The starting design was a 78-residue minibinder that laid its first two helices across the strands and adjoining loops of its target, a DUF4268 domain-containing protein from Gammaproteobacteria. All structures and binding outcomes described here were estimated by computation, and none was measured.

Target sequence: MNEWIVINKPIDVEADIPLEEQAPIEVKQQYNEFYKNKFVAWRNDQLNLFGCIKNNRSISAKCSEAIILELYEMEPAKGTGYVGLAVKSDIGKTVVIIAHTRHSEKSLTWLKEIQPILAKTFKLQENYEYYGKDA

Starting binder sequence: MSAADRRDFAADLRSLLRFFERFASDSDDAVRIAVRELRRIIRRYGGPPDLLPVFRRGGGSAAELRRDLEDLIRRVER

Predicted structure:
Amino acid sequence: MNEWIVINKPIDVEADIPLEEQAPIEVKQQYNEFYKNKFVAWRNDQLNLFGCIKNNRSISAKCSEAIILELYEMEPAKGTGYVGLAVKSDIGKTVVIIAHTRHSEKSLTWLKEIQPILAKTFKLQENYEYYGKDA
Amino acid sequence: MSAADRRDFAADLRSLLRFFERFASDSDDAVRIAVRELRRIIRRYGGPPDLLPVFRRGGGSAAELRRDLEDLIRRVER
């Protein structure tokens, strides 16, 4: 394991798939009860993979496909806005979405604080995309 | 449901449609997120958990989700 970090700030990971189904065995063996209610970010260059774990759920992506960690923002107007973190390829294709939540000042601030930590962990370039207000 | 509630419901559905349109052609993750958010929106406004055909099929394509979402918006805004 090249990187294995616990992020002390609360964040909702968009991980709908159980750890046992998605994660490599090396990741499952390192993940134990100490991490149950914590957000874990990891990278393993030998496996060509990186990912996130929270509450025994995981996501992962290939290091070779991932270039950008994009913070995206859609401000609320009439409807609910959204903020999130998307991993993107060099051509802008979405590889995986790490976080997606309703827009709030707290959520936006939170993701702005987490983005550089995850970008360093995953060896990705930071990017920001503003999708405007709800039409 | 009140007229104000209907407007808020439709507005939340349209915001989700915008997210879906920007991301769903690129990513199965975006479709999965949109389905989850759509269920949350429906629950928030008092709808049943199996309101849409896509939920009863146990999943669906991006096109099926978009159609069901657009149909729901029309029904709510009626």

On the binder's first helix, Asp12, Ser15 and Arg18 made polar contacts with target loops, while Phe19 and Phe23 lay against aromatic target residues. Ser27, in the connecting loop, touched target Thr94. From the second helix, Asp29 hydrogen-bonded to the backbone of target Ile97, Ile33 and Glu37 met target His100, and Arg44 lay near target Arg102. This design was the initial reference, the best design so far, from which each variant was made and against which it was judged.

The edit Phe19→Leu left predicted affinity about the same, and the reference was retained. Phenylalanine had rested against target Tyr72, Tyr82 and His100; leucine kept both tyrosines and exchanged His100 for Tyr131. Binder Arg22 gained a salt bridge to target Glu129, while Ser27 lost touch with target Thr94, so gains and losses may have balanced.

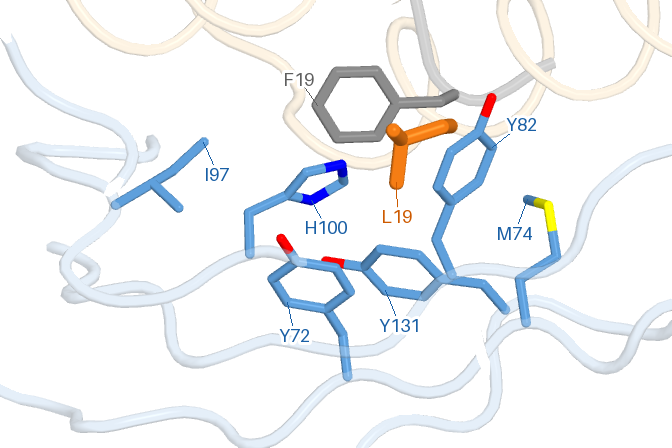
Phe19→Leu, with the old side chain in gray, the new one in orange, and target residues including Tyr72, Tyr82, His100 and Tyr131 in blue. The close-ups each come from a single predicted structure, whose polar contacts are dashed; the description keeps to bonds found in a majority of the models.

Phe19→Asn was predicted to destabilize the complex greatly. The binder could no longer be placed reliably, leaving no new contacts to inspect. A small, polar amide was probably a poor replacement for a hydrophobic ring among the target's aromatic side chains.

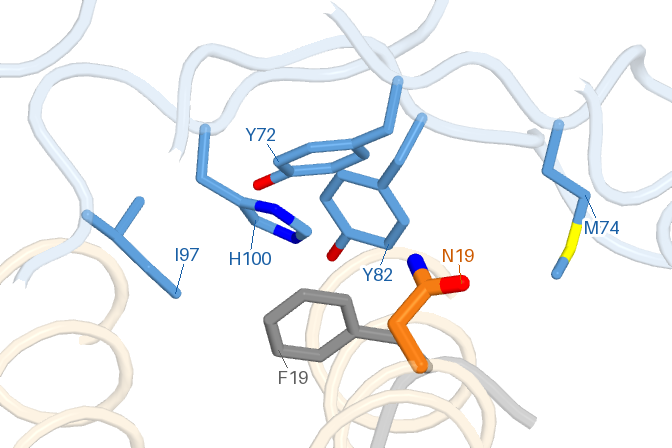
Phe19→Asn beside target Tyr72, Tyr82 and His100.

The calculation strongly disfavored Phe19→Val, which also yielded no dependable binding mode. Valine is hydrophobic like leucine, but shorter and branched next to the backbone. Their different outcomes suggested that this position needed enough length to reach the target's tyrosines as well as a nonpolar surface.

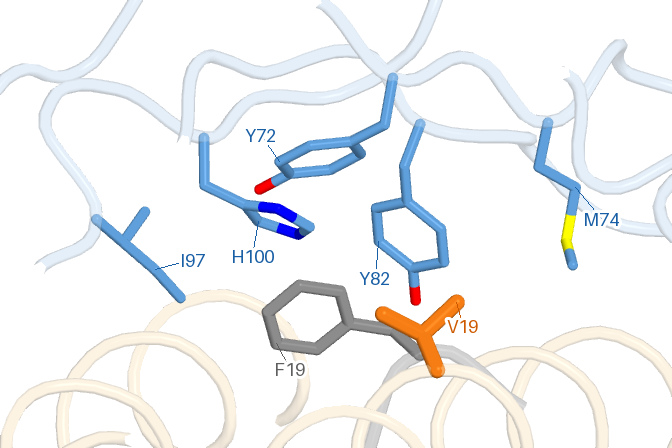
Phe19→Val with target Tyr72, Met74, Tyr82 and His100.

On the second helix, Ile33→Trp was expected to reduce affinity sharply. Isoleucine had fitted against target Ile97 and His100, whereas the variant's placement was uncertain. The indole ring may have been too bulky for the space between helix and strand.

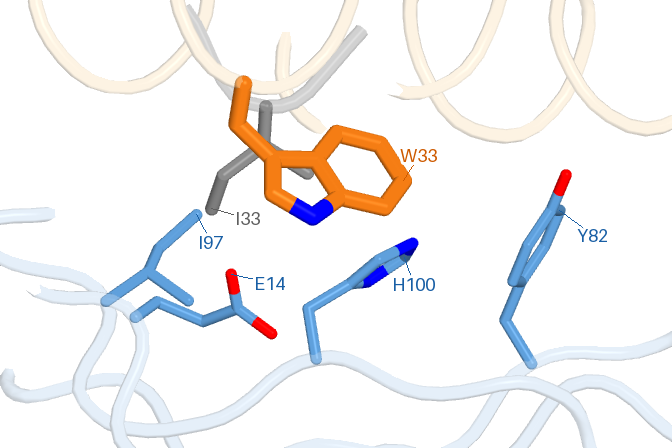
Ile33→Trp laid onto the reference pose, near target Tyr82, Ile97 and His100.

A variant combining Asp12→His and Arg18→Tyr on the first helix was predicted to destabilize the complex. Asp12 had hydrogen-bonded to the backbone of target Thr80, and histidine still bonded to that residue. Tyrosine lay against target Met74 and Tyr131, giving up arginine's salt bridge to Asp134 and hydrogen bond to the Lys133 backbone. Binder Ser15 also lost its bond to Asp134. The new packing may not have repaid these polar losses, although neither edit was tested alone.

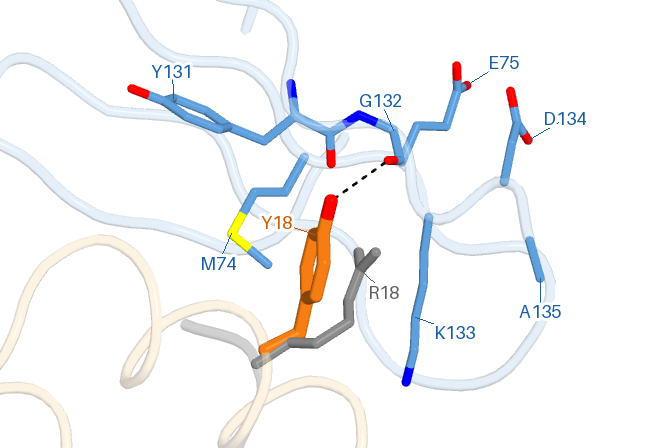
Arg18→Tyr among target Met74, Tyr131, Lys133 and Asp134.

Arg44→Glu, on the second helix, was predicted to stabilize the complex, and this variant became the reference. Arginine had held a positive charge close to target Arg102, and glutamate formed a salt bridge there instead. Binder Glu37 also gained a salt bridge to Arg102 and a hydrogen bond to target Tyr82. Turning repulsion into attraction plausibly explained the gain, even though binder Arg40 now approached Arg102 and some packing by Phe19 and Glu37 was lost.

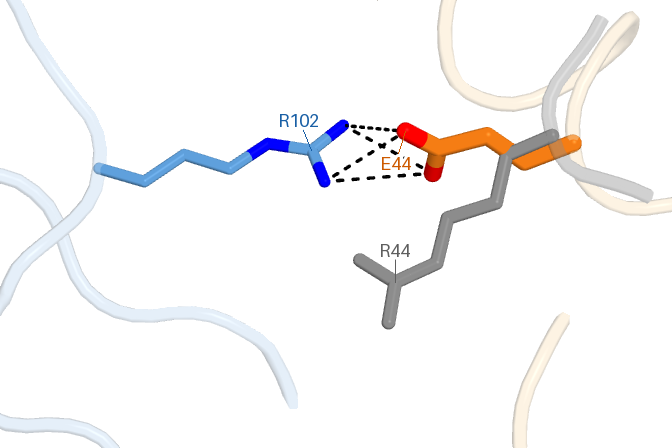
Arg44→Glu and target Arg102.

With Glu44 carried forward, Asp12→Pro was disfavored by the calculation. Aspartate's hydrogen bonds to target Thr80 gave way to packing against Thr80 and Arg102, and the binder shifted. Its Ser15 and Arg18 found new hydrogen bonds, but Phe19 left target Tyr72 and Glu37 lost its bond to target Tyr82. Proline lacks a polar side chain and tends to distort helices, either of which could have contributed.

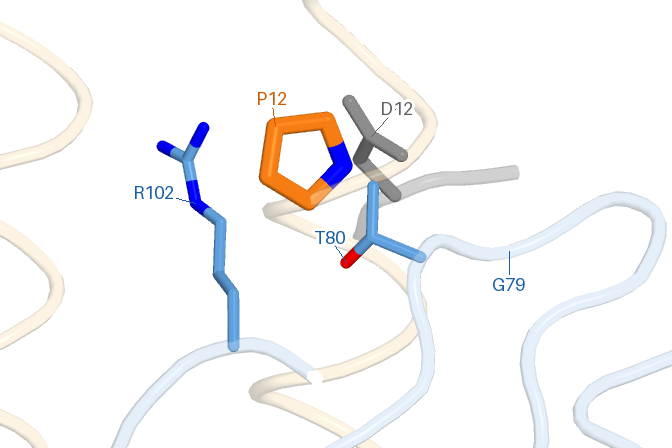
Asp12→Pro near target Gly79, Thr80 and Arg102.

Together, Phe19→Lys and Asp29→Glu were expected to reduce affinity severely. In the reference, Phe19 touched target Tyr72, Met74 and His100, and Asp29 bonded to the target's Ile97 backbone; the variant had no trustworthy pose. A charge in the aromatic patch was a likely cause, given the earlier sensitivity of position 19, but the pairing prevented a firm assignment.

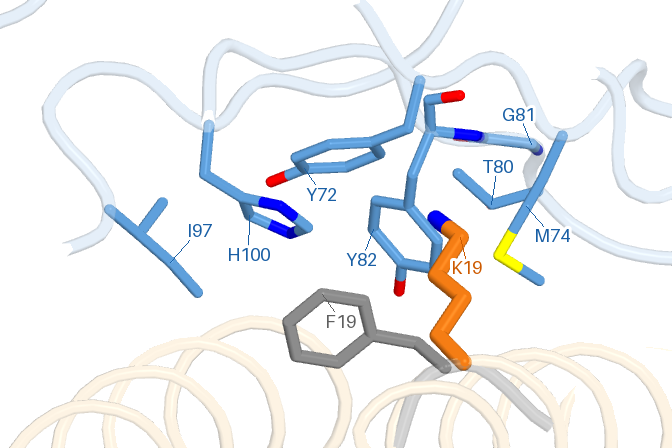
Phe19→Lys superimposed on the reference pose, with target Tyr72, Met74, Tyr82 and His100.

In the binder's connecting loop, Ser27→Asp was strongly disfavored by the calculation. Aspartate preserved serine's contact with target Thr94 and even added a hydrogen bond to it, so the contacts did not explain the result. One possibility was the cost of partly burying a charge near the binder's own Asp26 and Asp29.

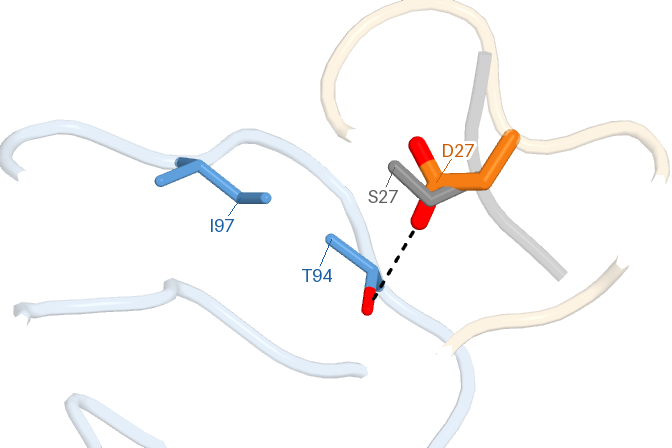
Ser27→Asp beside target Thr94 and Ile97.

The second-helix edit Glu37→Met was predicted to destabilize the complex. Methionine lay against target Tyr82 and His100 but could reproduce neither glutamate's hydrogen bond to Tyr82 nor its salt bridge to Arg102. New salt bridges from binder Arg32 and Arg36 to target Glu20 apparently did not compensate, which supported a preference for acidic side chains near Arg102.

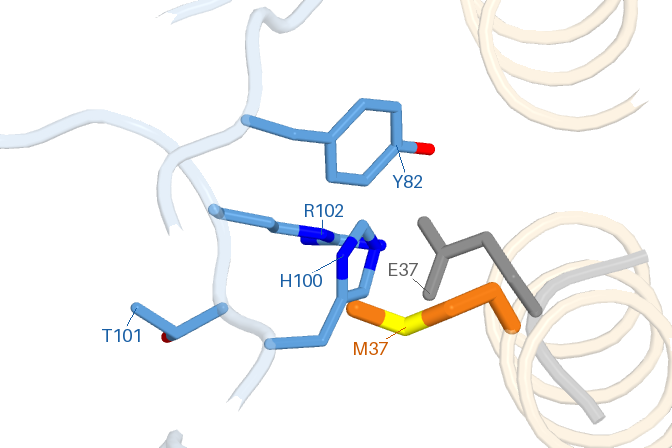
Glu37→Met with target Tyr82, His100 and Arg102.

When repeated on the reference containing Glu44, Phe19→Leu was expected to reduce affinity. Leucine kept target Tyr72 and His100, lost Met74, and added Tyr82 and Tyr131. Phenylalanine may have fitted this version of the interface more closely, though the contacts did not settle the matter. An edit tolerated in one background could thus carry a cost in another.

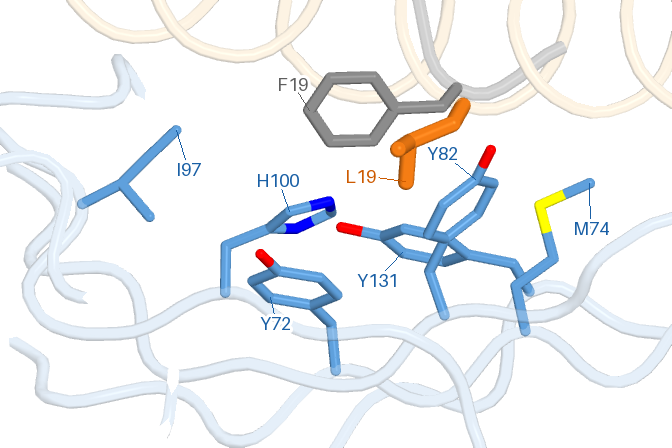
Phe19→Leu among target Tyr72, Met74, Tyr82, His100 and Tyr131.

The calculation neither favored nor disfavored Asp29→Glu with Ile33→Leu, and the pair was not kept. Glutamate touched target Ile97 without aspartate's hydrogen bond to its backbone, while leucine preserved isoleucine's contacts with target Ile97 and His100. Additional packing by binder Phe19 and Phe23 may have offset the lost bond. Tolerance of Glu29 here also pointed toward lysine as the main liability in the earlier pairing.

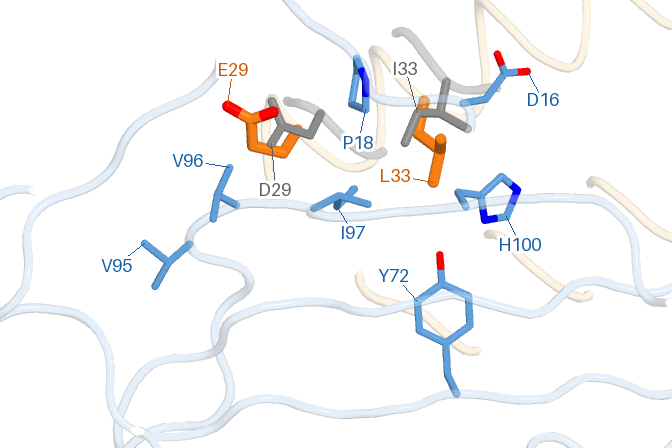
Asp29→Glu and Ile33→Leu near target Val96, Ile97 and His100.

Pairing Leu16→Phe with Phe19→His on the first helix was predicted to destabilize the complex greatly. Leu16 had only grazed target Tyr82, next to the patch occupied by Phe19, and the variant could not be positioned with confidence. Crowding at position 16, a more polar ring at position 19, or both could have been responsible.

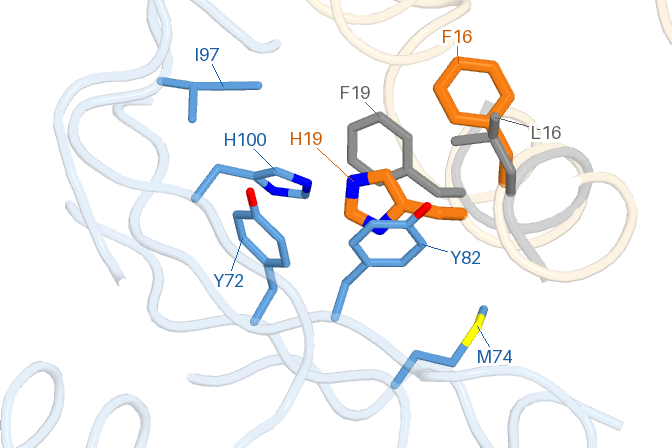
Leu16→Phe and Phe19→His with target Tyr72, Met74, Tyr82 and His100.

Arg32→Glu and Arg36→Gln, on the second helix, left expected affinity essentially unchanged, so the reference stood. Arg32 had lacked a steady partner, and Arg36 had just brushed target Glu14. Glutamate formed a salt bridge to target Arg57, and glutamine a hydrogen bond to target Asn55. Such peripheral polar contacts may have offered little advantage over contact with water.

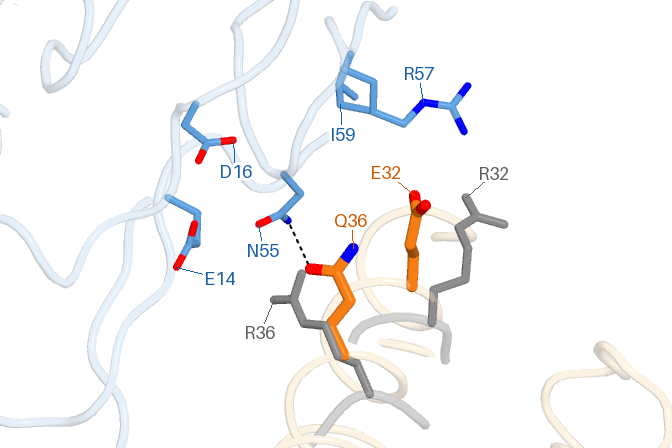
Arg32→Glu and Arg36→Gln near target Glu14, Asn55 and Arg57.

The variant carrying Ile33→Phe and Val35→Ile was disfavored by the calculation. Phenylalanine retained target His100 but exchanged Ile97 for Tyr82, while position 35 made no steady target contact before or after. Alongside the tryptophan and leucine variants, this suggested that position 33 suited an aliphatic side chain able to sit against Ile97, although an effect of Ile35 within the binder could not be excluded.

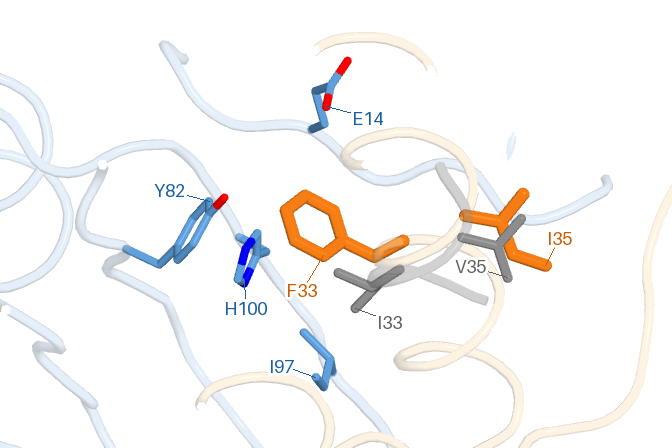
Ile33→Phe and Val35→Ile with target Tyr82, Ile97 and His100.

Arg7→Glu on the first helix, combined with Asp29→Asn on the second, was expected to enhance affinity, and the variant became the reference. Where arginine had had no steady partner, Glu7 formed a salt bridge to target Lys78. Asn29 kept the hydrogen bond to the target's Ile97 backbone and settled against Val96 and Ile97, and binder Ala30 also reached Ile97. Both the new charge pair and a neutral amide beside hydrophobic residues could have helped, but their contributions were not separated.

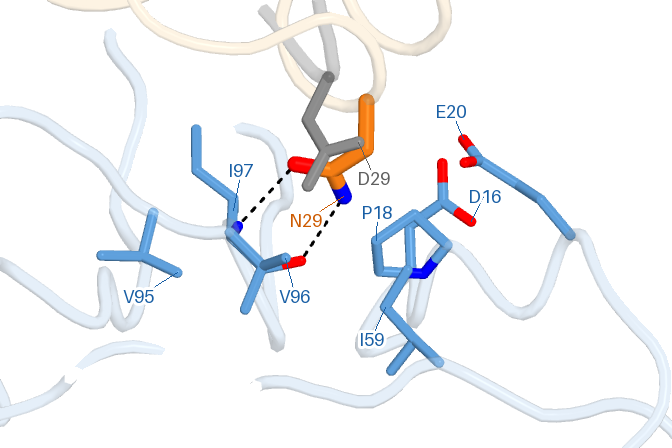
Asp29→Asn beside target Val95, Val96 and Ile97.

This variant was the best design overall, carrying Arg7→Glu, Asp29→Asn and Arg44→Glu. The calculation strongly favored it over the starting design, and its interface was predicted with confidence.

Final binder sequence: MSAADREDFAADLRSLLRFFERFASDSDNAVRIAVRELRRIIREYGGPPDLLPVFRRGGGSAAELRRDLEDLIRRVER

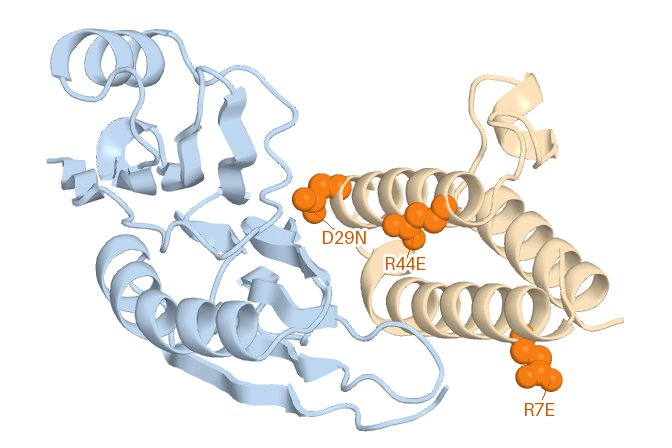
The whole final complex, with the target in pale blue, the binder in pale orange, and the side chains that differ from the start as orange spheres.

Taken together, the predictions favored a binder with a closely fitted hydrophobic center. In the final model, binder Phe19 lay against target Tyr72, Met74, Ile97 and His100, supported by Phe23, which was never varied, and by a medium-sized aliphatic residue at position 33. Around this center, the favored design placed hydrogen-bonding side chains at position 12, facing target Thr80, and position 29, facing the target's Ile97 backbone. It also set acidic residues opposite the target's basic ones: Glu37 and Glu44 at Arg102, and Glu7 at Lys78, the last tested only together with Asn29.

The predictions argued against short or polar residues at position 19, aromatic bulk at 33, proline at 12, aspartate at 27 and a positive charge at 44. They also disfavored variants that traded established salt bridges for packing, and a new polar contact did not by itself ensure higher predicted affinity.